# Reading a nanobody interface on a DUF4087 protein

A lone phenylalanine, lying on a strand, is the only aromatic side chain in a site otherwise rich in prolines and polar residues. It belongs to our target, a DUF4087 domain-containing protein from unclassified Cyanobacteriota, possibly represented here by a single domain.

Target sequence: MNQKLIKTLGLWVGLMIFSGSPAYAVEKRCGWIDNPTPANWFLTDRNNTWTISAQGGYQAKGMDKIPDVTTGQFIKTNGNYGYACGCMNVTTDKRKKRIIQIQSFTQLKLNQCRTDRSLPPR

Starting nanobody: QVQLVESGGGLVQPGGSLRLSCAASGSIPPPHAAGWYRQAPGEQRESVASMDSRDKTDYADSVKGRFTISRDNAKNTVALQMNSLKPEDTAVYYCHAFMFVDHYIKFYWGQGTQVTVSS

Structure prediction before any mutation:
């Protein structure tokens, strides 16, 4: 019986290796949901502004998870365009500051973003 | 502090031309996107022309072939050349831009410039 092998360290190192994170972990991000003009959608949270879609062809997967946000807790700044407050479960491209995939969306009351000191004012 | 300032509006006869210009006051990064929007009395504001940071343009169907959006990066200005003007083009024209400042998006509207096309 070989009790001195580094096998115990190797086993625990192997277990630590299994705890690695996937490249696109799902994140909950909350803040301002901006749709200022056609085809342009952004999420502004405590960290930065994330592009959801932009004119010129970028569009995150799962845009259909965003409901009609204009029916109450919404500020019109440009016809039927404007901003709301919300949370999203998403995957992100950190380098490009883009939303890759939307998995879910929850609209919040505007006051939740207005009173959040970590967010820029609207 | 950035402000957008439009110029070049006025009164013109049908078939005439106008050139609108939009300049930013102060030092700003290049816009992520900029464009022209218009609002006639009793109507909703509508997109007329837009340009992104890669100079990709988009036009409303009603102005295609008559209007041209352009920019001068050295002067940080955006222009709208409006040819073959029609009475239906009568509106207040607004410049809009958004850009990233310190990791956050900022939205800017100009005050608007009146364009009136009448015979």
């Amino acid at each position: 019986m070989n009790q001195k092998l580094i096998k115990t360290l190797g086993l625990w190192v192997g277990l630590m290796i299994f705890s690695g994170s996937p490249a696109y972990a799902v994140e909950k991000r909350c803040g301002w949901i901006d749709n200022p003009t056609p085809a342009n959608w952004f999420l502004t949270d405590r960290n930065n502004t994330w592009t959801i879609s932009a004119q010129g062809g970028y569009q995150a997967k799962g845009m259909d998870k965003i409901p009609d946000v204009t029916t109450g807790q919404f500020i019109k700044t440009n016809g039927n365009y404007g901003y709301a407050c919300g949370c999203m479960n998403v995957t992100t491209d950190k380098r490009k500051k883009r939303i890759i995939q939307i998995q879910s969306f929850t609209q919040l009351k505007l006051n939740q973003c207005r009173t959040d000191r970590s967010l820029p004012p609207r | 502090q950035v402000q957008l300032v439009e110029s070049g509006g006025g009164l013109v006869q049908p078939g005439g031309s106008l050139r609108l210009s939009c300049a930013a006051s102060g030092s700003i990064p290049p816009p992520h996107a900029a464009g022209w929007y218009r609002q006639a009395p009793g109507e909703q504001r509508e997109s007329v022309a837009s340009m992104d940071s890669r100079d990709k343009t988009d036009y409303a169907d009603s102005v295609k072939g008559r209007f041209t959006i352009s920019r001068d990066n050295a002067k940080n200005t955006v222009a709208l050349q409006m040819n073959s003007l029609k009475p239906e083009d009568t509106a207040v024209y607004y410049c809009h831009a958004f850009m990233f400042v310190d990791h956050y998006i900022k939205f800017y509207w100009g005050q608007g410039t009146q364009v009136t096309v009448s015979s």

Every structure and outcome here is computed, and none is measured. Numbering runs sequentially along each chain, without an antibody scheme.

Initially, the binder's CDR3 loop covers the target's Phe42 and Thr49, its CDR2 reaches target Gln55, and its framework meets target Thr37 and Asn78. Each mutant carries swaps in the binder and is compared with the parent sequence, the best design up to that point.

## Phe98Ser and Tyr104Gly

What happens when CDR3 gives up these aromatic rings?

Prediction: The modelled interface deteriorates sharply. In the parent, binder Phe98 lies against target Asn40 and Phe42, while binder Tyr104 touches target Thr44, Asn47, Asn48 and Pro120 and hydrogen-bonds to the backbone of Asp45 and Arg46. The mutant cannot be placed reliably. Serine and glycine probably leave too much surface uncovered, though their effects cannot be separated.

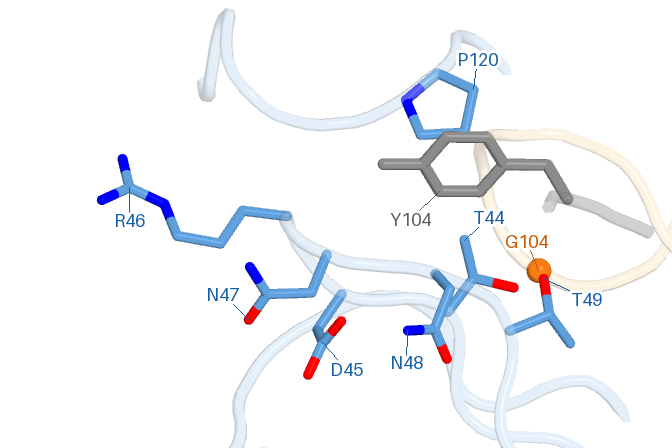
Tyr104Gly on the parent's pose, with the old side chain gray, the new residue orange, and target residues including Thr44, Asn48 and Pro120 blue. Only one of the repeated predictions is pictured each time, with dashes for its possible hydrogen bonds; only those that persist from model to model count as bonds in the text.

## Asp58Leu and His103Arg

How do a leucine in CDR2 and an arginine in CDR3 fare?

Prediction: Together they are predicted to boost binding. Binder Asp58 has no stable partner, whereas leucine nestles against target Pro38 and Gln55, plausibly a good match for the nonpolar proline ring. Binder Arg103 trades histidine's hydrogen bond with target Lys97 for one to the Asn47 backbone, keeping the backbone pairing with target Thr49. Either swap could be responsible, and both enter the parent sequence.

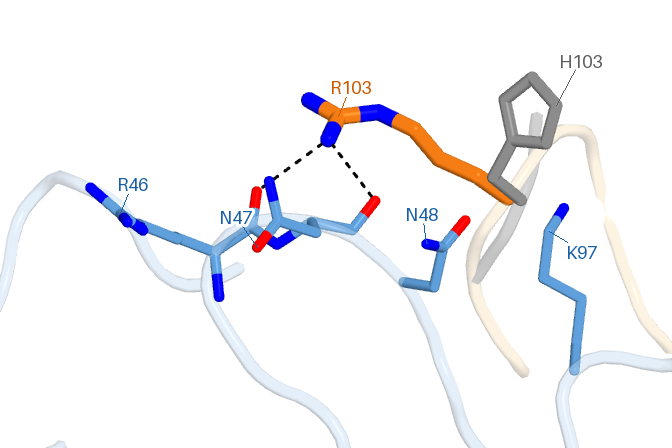
His103Arg near target Asn47, Asn48 and Lys97.

## Leu58His

Can a polar ring stand in for that leucine?

Prediction: There is a large predicted loss. Histidine hydrogen-bonds to target Gln55 but lets go of Pro38, and binder Phe100 comes off target Phe42 as binder Phe107 moves onto it. The new bond apparently cannot repay the lost nonpolar contact. Leucine stays.

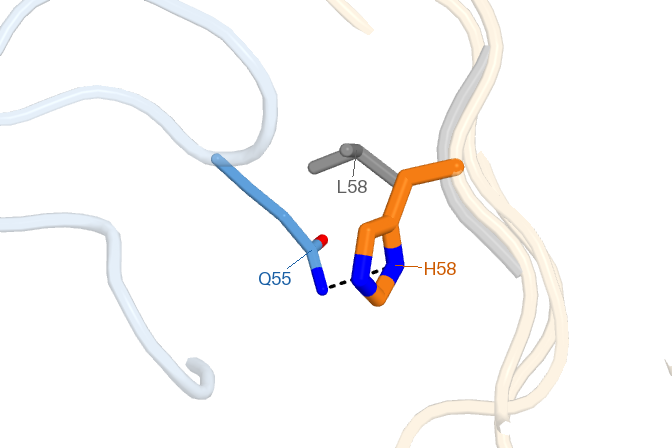
Leu58His beside target Gln55, with the parent laid onto the mutant's pose.

## Met51Arg, Phe98Asn and Ile105Leu

What follows from adding a charge to CDR2 while reshaping CDR3?

Prediction: The combination is computed to be strongly unfavorable. In the parent, binder Met51 only grazes target Gln55, Phe98 covers target Pro36, Asn40 and Phe42, and Ile105 rests on target Phe42 and Thr49. No dependable pose emerges for the mutant. Small, polar asparagine seems a poor substitute for a ring, but the other swaps may share the blame.

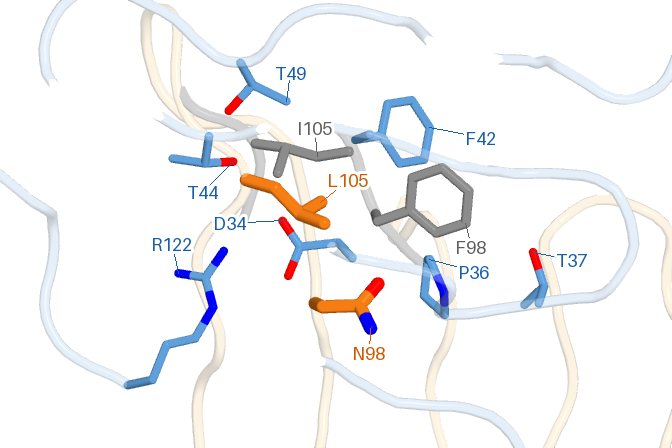
Ile105Leu and Phe98Asn near target Pro36, Phe42 and Thr49.

## Arg103Lys and Tyr104Trp

Does the tip of CDR3 distinguish between chemical relatives?

Prediction: Predicted affinity is essentially unchanged. Binder Lys103 preserves the backbone pairing with target Thr49 but lacks arginine's bond to Asn47. Binder Trp104 loses tyrosine's bond to the target Arg46 backbone and spreads further along that loop. The tip may simply be tolerant, or the effects may cancel. The parent sequence is retained.

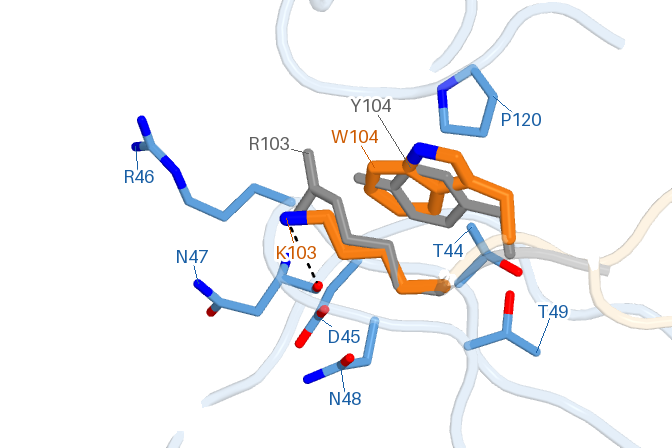
Tyr104Trp and Arg103Lys beside target Arg46, Asn47, Asn48 and Pro120.

## Ala33Val, Asp52Ser and Tyr104Arg

What comes of a swap in each CDR at once?

Prediction: The modelled interface improves greatly. In CDR1, Val33 settles against target Gln55, which alanine scarcely reaches. Binder Ser52 keeps aspartate's contact with that glutamine, without the charge. Binder Arg104 gives up tyrosine's packing on target Thr44 and Pro120 but bonds to the backbone of both Asp45 and Arg46, a natural role for a long hydrogen-bond donor. The credit cannot be divided, and all three swaps join the parent sequence.

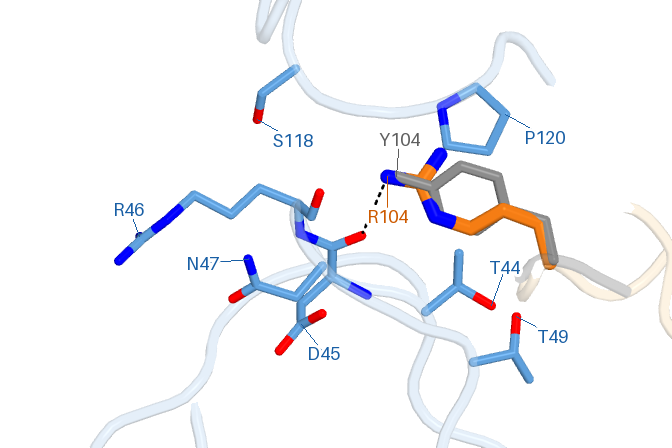
Tyr104Arg near target Thr44, Asp45, Arg46 and Pro120.

## Val33Asp

Is a carboxylate welcome at this CDR1 position?

Prediction: The swap is predicted to diminish binding. Aspartate leaves target Gln55 to hydrogen-bond with Asn40, and the whole pose shifts. Binder His32 gains contact with target Phe42, but binder Arg103 loses its backbone pairing with target Thr49. A small nonpolar side chain seems to seat the nanobody better, so valine remains.

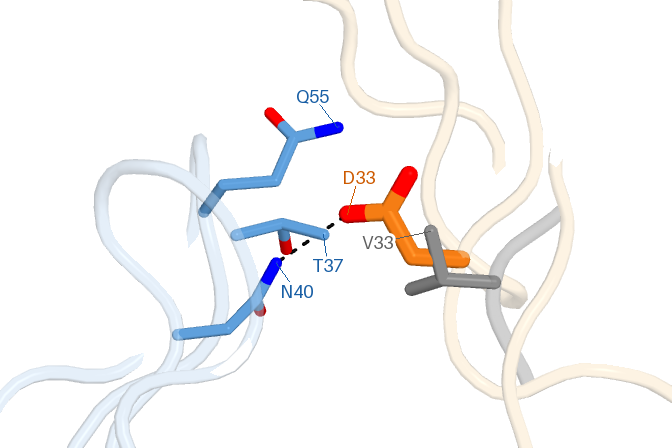
Val33Asp among target Thr37, Asn40 and Gln55.

## Thr57Ser, Arg104Pro and Phe107Gly

What if CDR3 takes a proline and a glycine while CDR2 loses a methyl group?

Prediction: Predicted affinity decreases steeply, and no convincing complex forms. Binder Thr57 hardly meets target Gln55 in the parent, so suspicion falls on CDR3. Proline cannot donate binder Arg104's bonds to the target backbone and may distort the loop, while glycine removes the Phe107 ring from target Asp34 and Pro36.

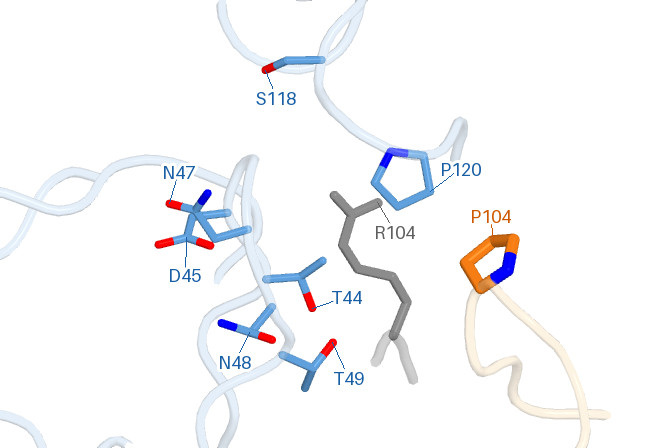
Arg104Pro on the parent's pose, near target Asp45, Asn47 and Asn48.

## Val33Ile, Leu58Tyr and Arg104Asp

How does the site respond to larger side chains and a reversed charge?

Prediction: The result is a heavy predicted loss. Binder Asp104 forms a salt bridge with target Arg122 but forfeits the backbone bonds to Asp45 and Arg46. Binder Ile33 moves from target Gln55 to Ala54, Tyr58 abandons target Pro38, and Ser50 loses its bond to target Gln55. The extra bulk may disturb the fit around the glutamine, and the salt bridge does not rescue this mutant.

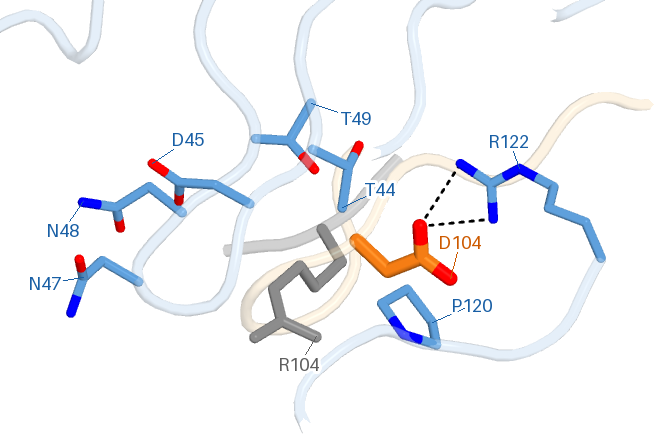
Arg104Asp near target Asp45, Pro120 and Arg122.

## Leu58Thr, Phe100Lys and Arg103Tyr

Can the positive charge move within CDR3 while position 58 turns polar?

Prediction: These swaps are computed to be highly unfavorable, leaving no trustworthy pose. Threonine offers less nonpolar surface to target Pro38, lysine puts a charge where binder Phe100 covers target Phe42 and Thr49, and tyrosine may not reproduce binder Arg103's bonds to target Asn47 and Asn48. Any of these could explain the result.

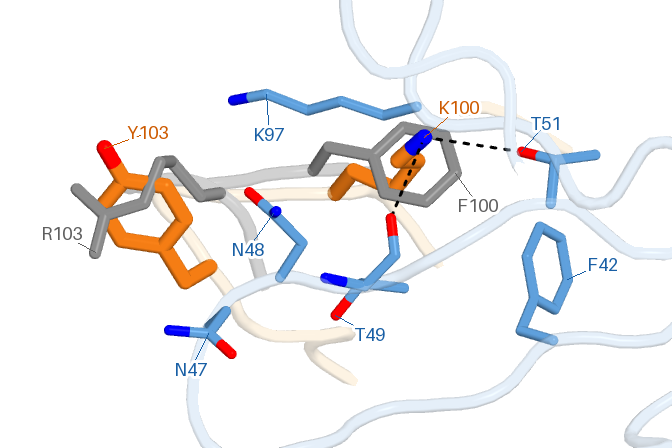
Arg103Tyr and Phe100Lys near target Phe42, Asn48 and Thr49.

## Ala34Met

What does a longer side chain at this CDR1 position do?

Prediction: Predicted affinity increases. Neither alanine nor methionine touches the target consistently, so direct contact does not explain it. Elsewhere, binder Tyr37 leaves target Thr37 to hydrogen-bond with Asn78, binder Ser50 adds a backbone bond to target Gln55, and binder Phe98 trades target Asn40 for Thr37. Methionine may adjust the nanobody's own packing, and it becomes part of the parent sequence.

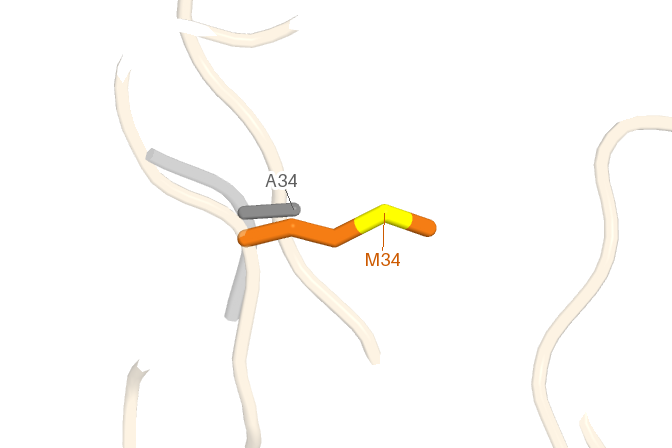
Ala34Met, with no target residue near enough to draw.

## Leu58Phe

Does a nonpolar ring serve as well as leucine?

Prediction: The modelled interface deteriorates. Phenylalanine holds on to target Pro38 but loses Gln55. Leucine's branched shape appears better able to meet both, and it is kept.

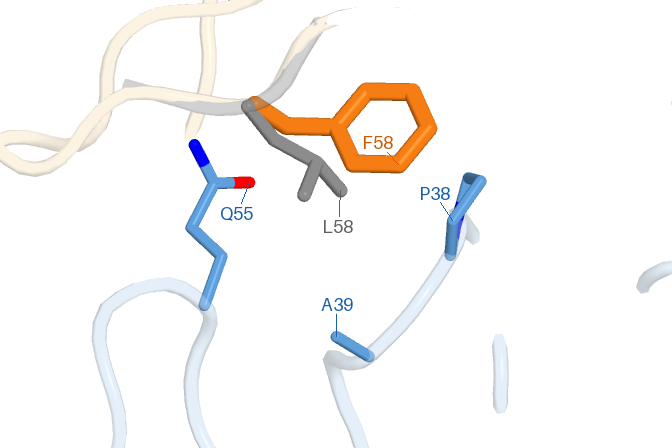
Leu58Phe beside target Pro38, Ala39 and Gln55.

## Phe98Ala

What happens when this CDR3 ring alone is cut back to a methyl group?

Prediction: The swap is predicted to diminish binding severely. Phenylalanine spans target Pro36, Thr37 and Phe42, whereas alanine makes no lasting contact. Binder Ile105 also slips off target Pro36, and binder Phe107 off target Thr77, suggesting that the ring organizes the packing around it.

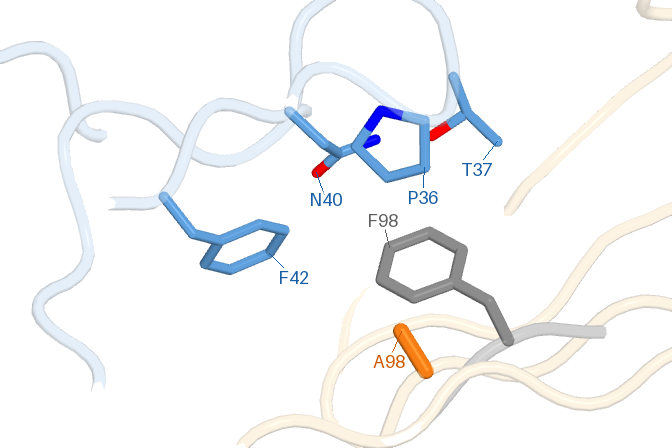
Phe98Ala near target Pro36, Thr37, Asn40 and Phe42.

## Ser50Tyr and Phe98Leu

What if CDR2 gains a ring while CDR3 exchanges one for leucine?

Prediction: A large predicted loss follows, with no credible placement of the nanobody. Binder Ser50 hydrogen-bonds to target Gln55 through both backbone and side chain, an arrangement tyrosine could crowd. Leucine is nonpolar but may not match binder Phe98's broad contact with target Pro36, Thr37 and Phe42. Neither swap is isolated here.

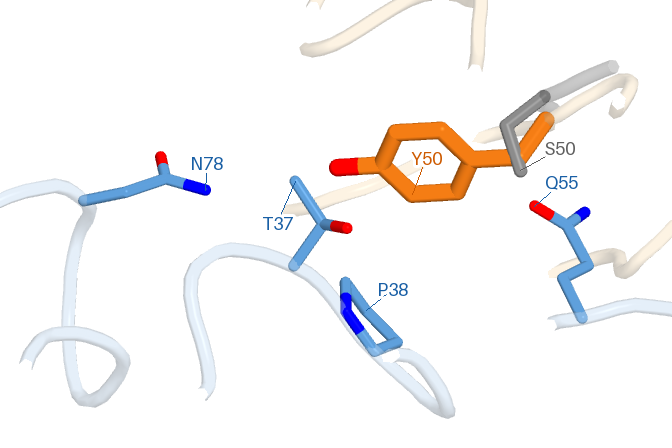
Ser50Tyr among target Thr37, Pro38, Gln55 and Asn78.

## Met51Asn and Thr57Ala

How much do these CDR2 side chains matter?

Prediction: The modelled interface holds about steady. Both positions merely brush target Gln55 before and after, which probably explains the tolerance, although binder Lys56 loses its packing there. The parent sequence stands.

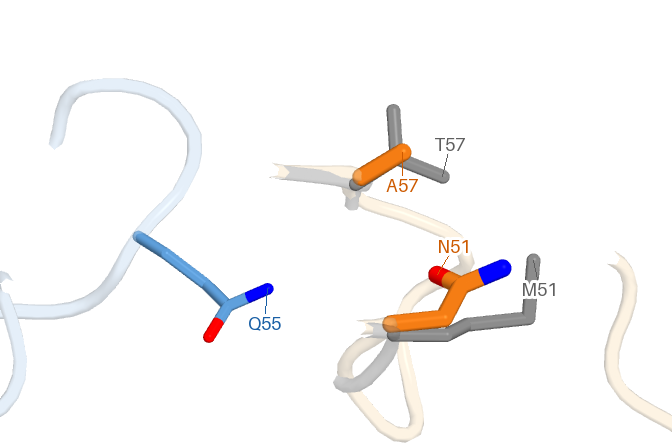
Met51Asn and Thr57Ala near target Gln55.

## What the predictions favor

The best design carries Ala33Val, Ala34Met, Asp52Ser, Asp58Leu, His103Arg and Tyr104Arg. Its interface is modelled with confidence and shows a large predicted gain over the start.

Final sequence: QVQLVESGGGLVQPGGSLRLSCAASGSIPPPHVMGWYRQAPGEQRESVASMSSRDKTLYADSVKGRFTISRDNAKNTVALQMNSLKPEDTAVYYCHAFMFVDRRIKFYWGQGTQVTVSS

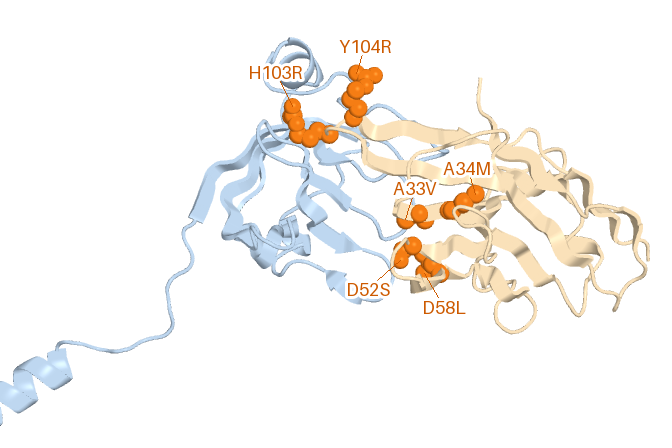
The final complex, with the target pale blue, the binder pale orange, and side chains that differ from the start as orange spheres.

The predictions favor aromatic cover for the target's Pro36 and Phe42. Binder Phe98 has the clearest support, since every mutant replacing it fares far worse. Binder Phe100 and Phe107 flank it, though neither is changed alone.

Around target Gln55, they favor compact side chains: valine at binder position 33, serine at 50 and 52, and leucine at 58, which also covers target Pro38. Methionine at binder position 34 appears to help indirectly, while framework Tyr37 and Trp109 meet target Asn78.

At the CDR3 tip, arginines at 103 and 104 belong to improved mutants, but their partners vary between models. In the final complex, binder Arg103 bonds to the backbone of target Asp45 and Ser118, while binder Arg104 rests on target Pro121, so no particular bond there should be assumed essential.

The predictions argue against shrinking binder Phe98, placing aspartate at 33 or a ring at 58, and giving up nonpolar packing for an isolated polar contact.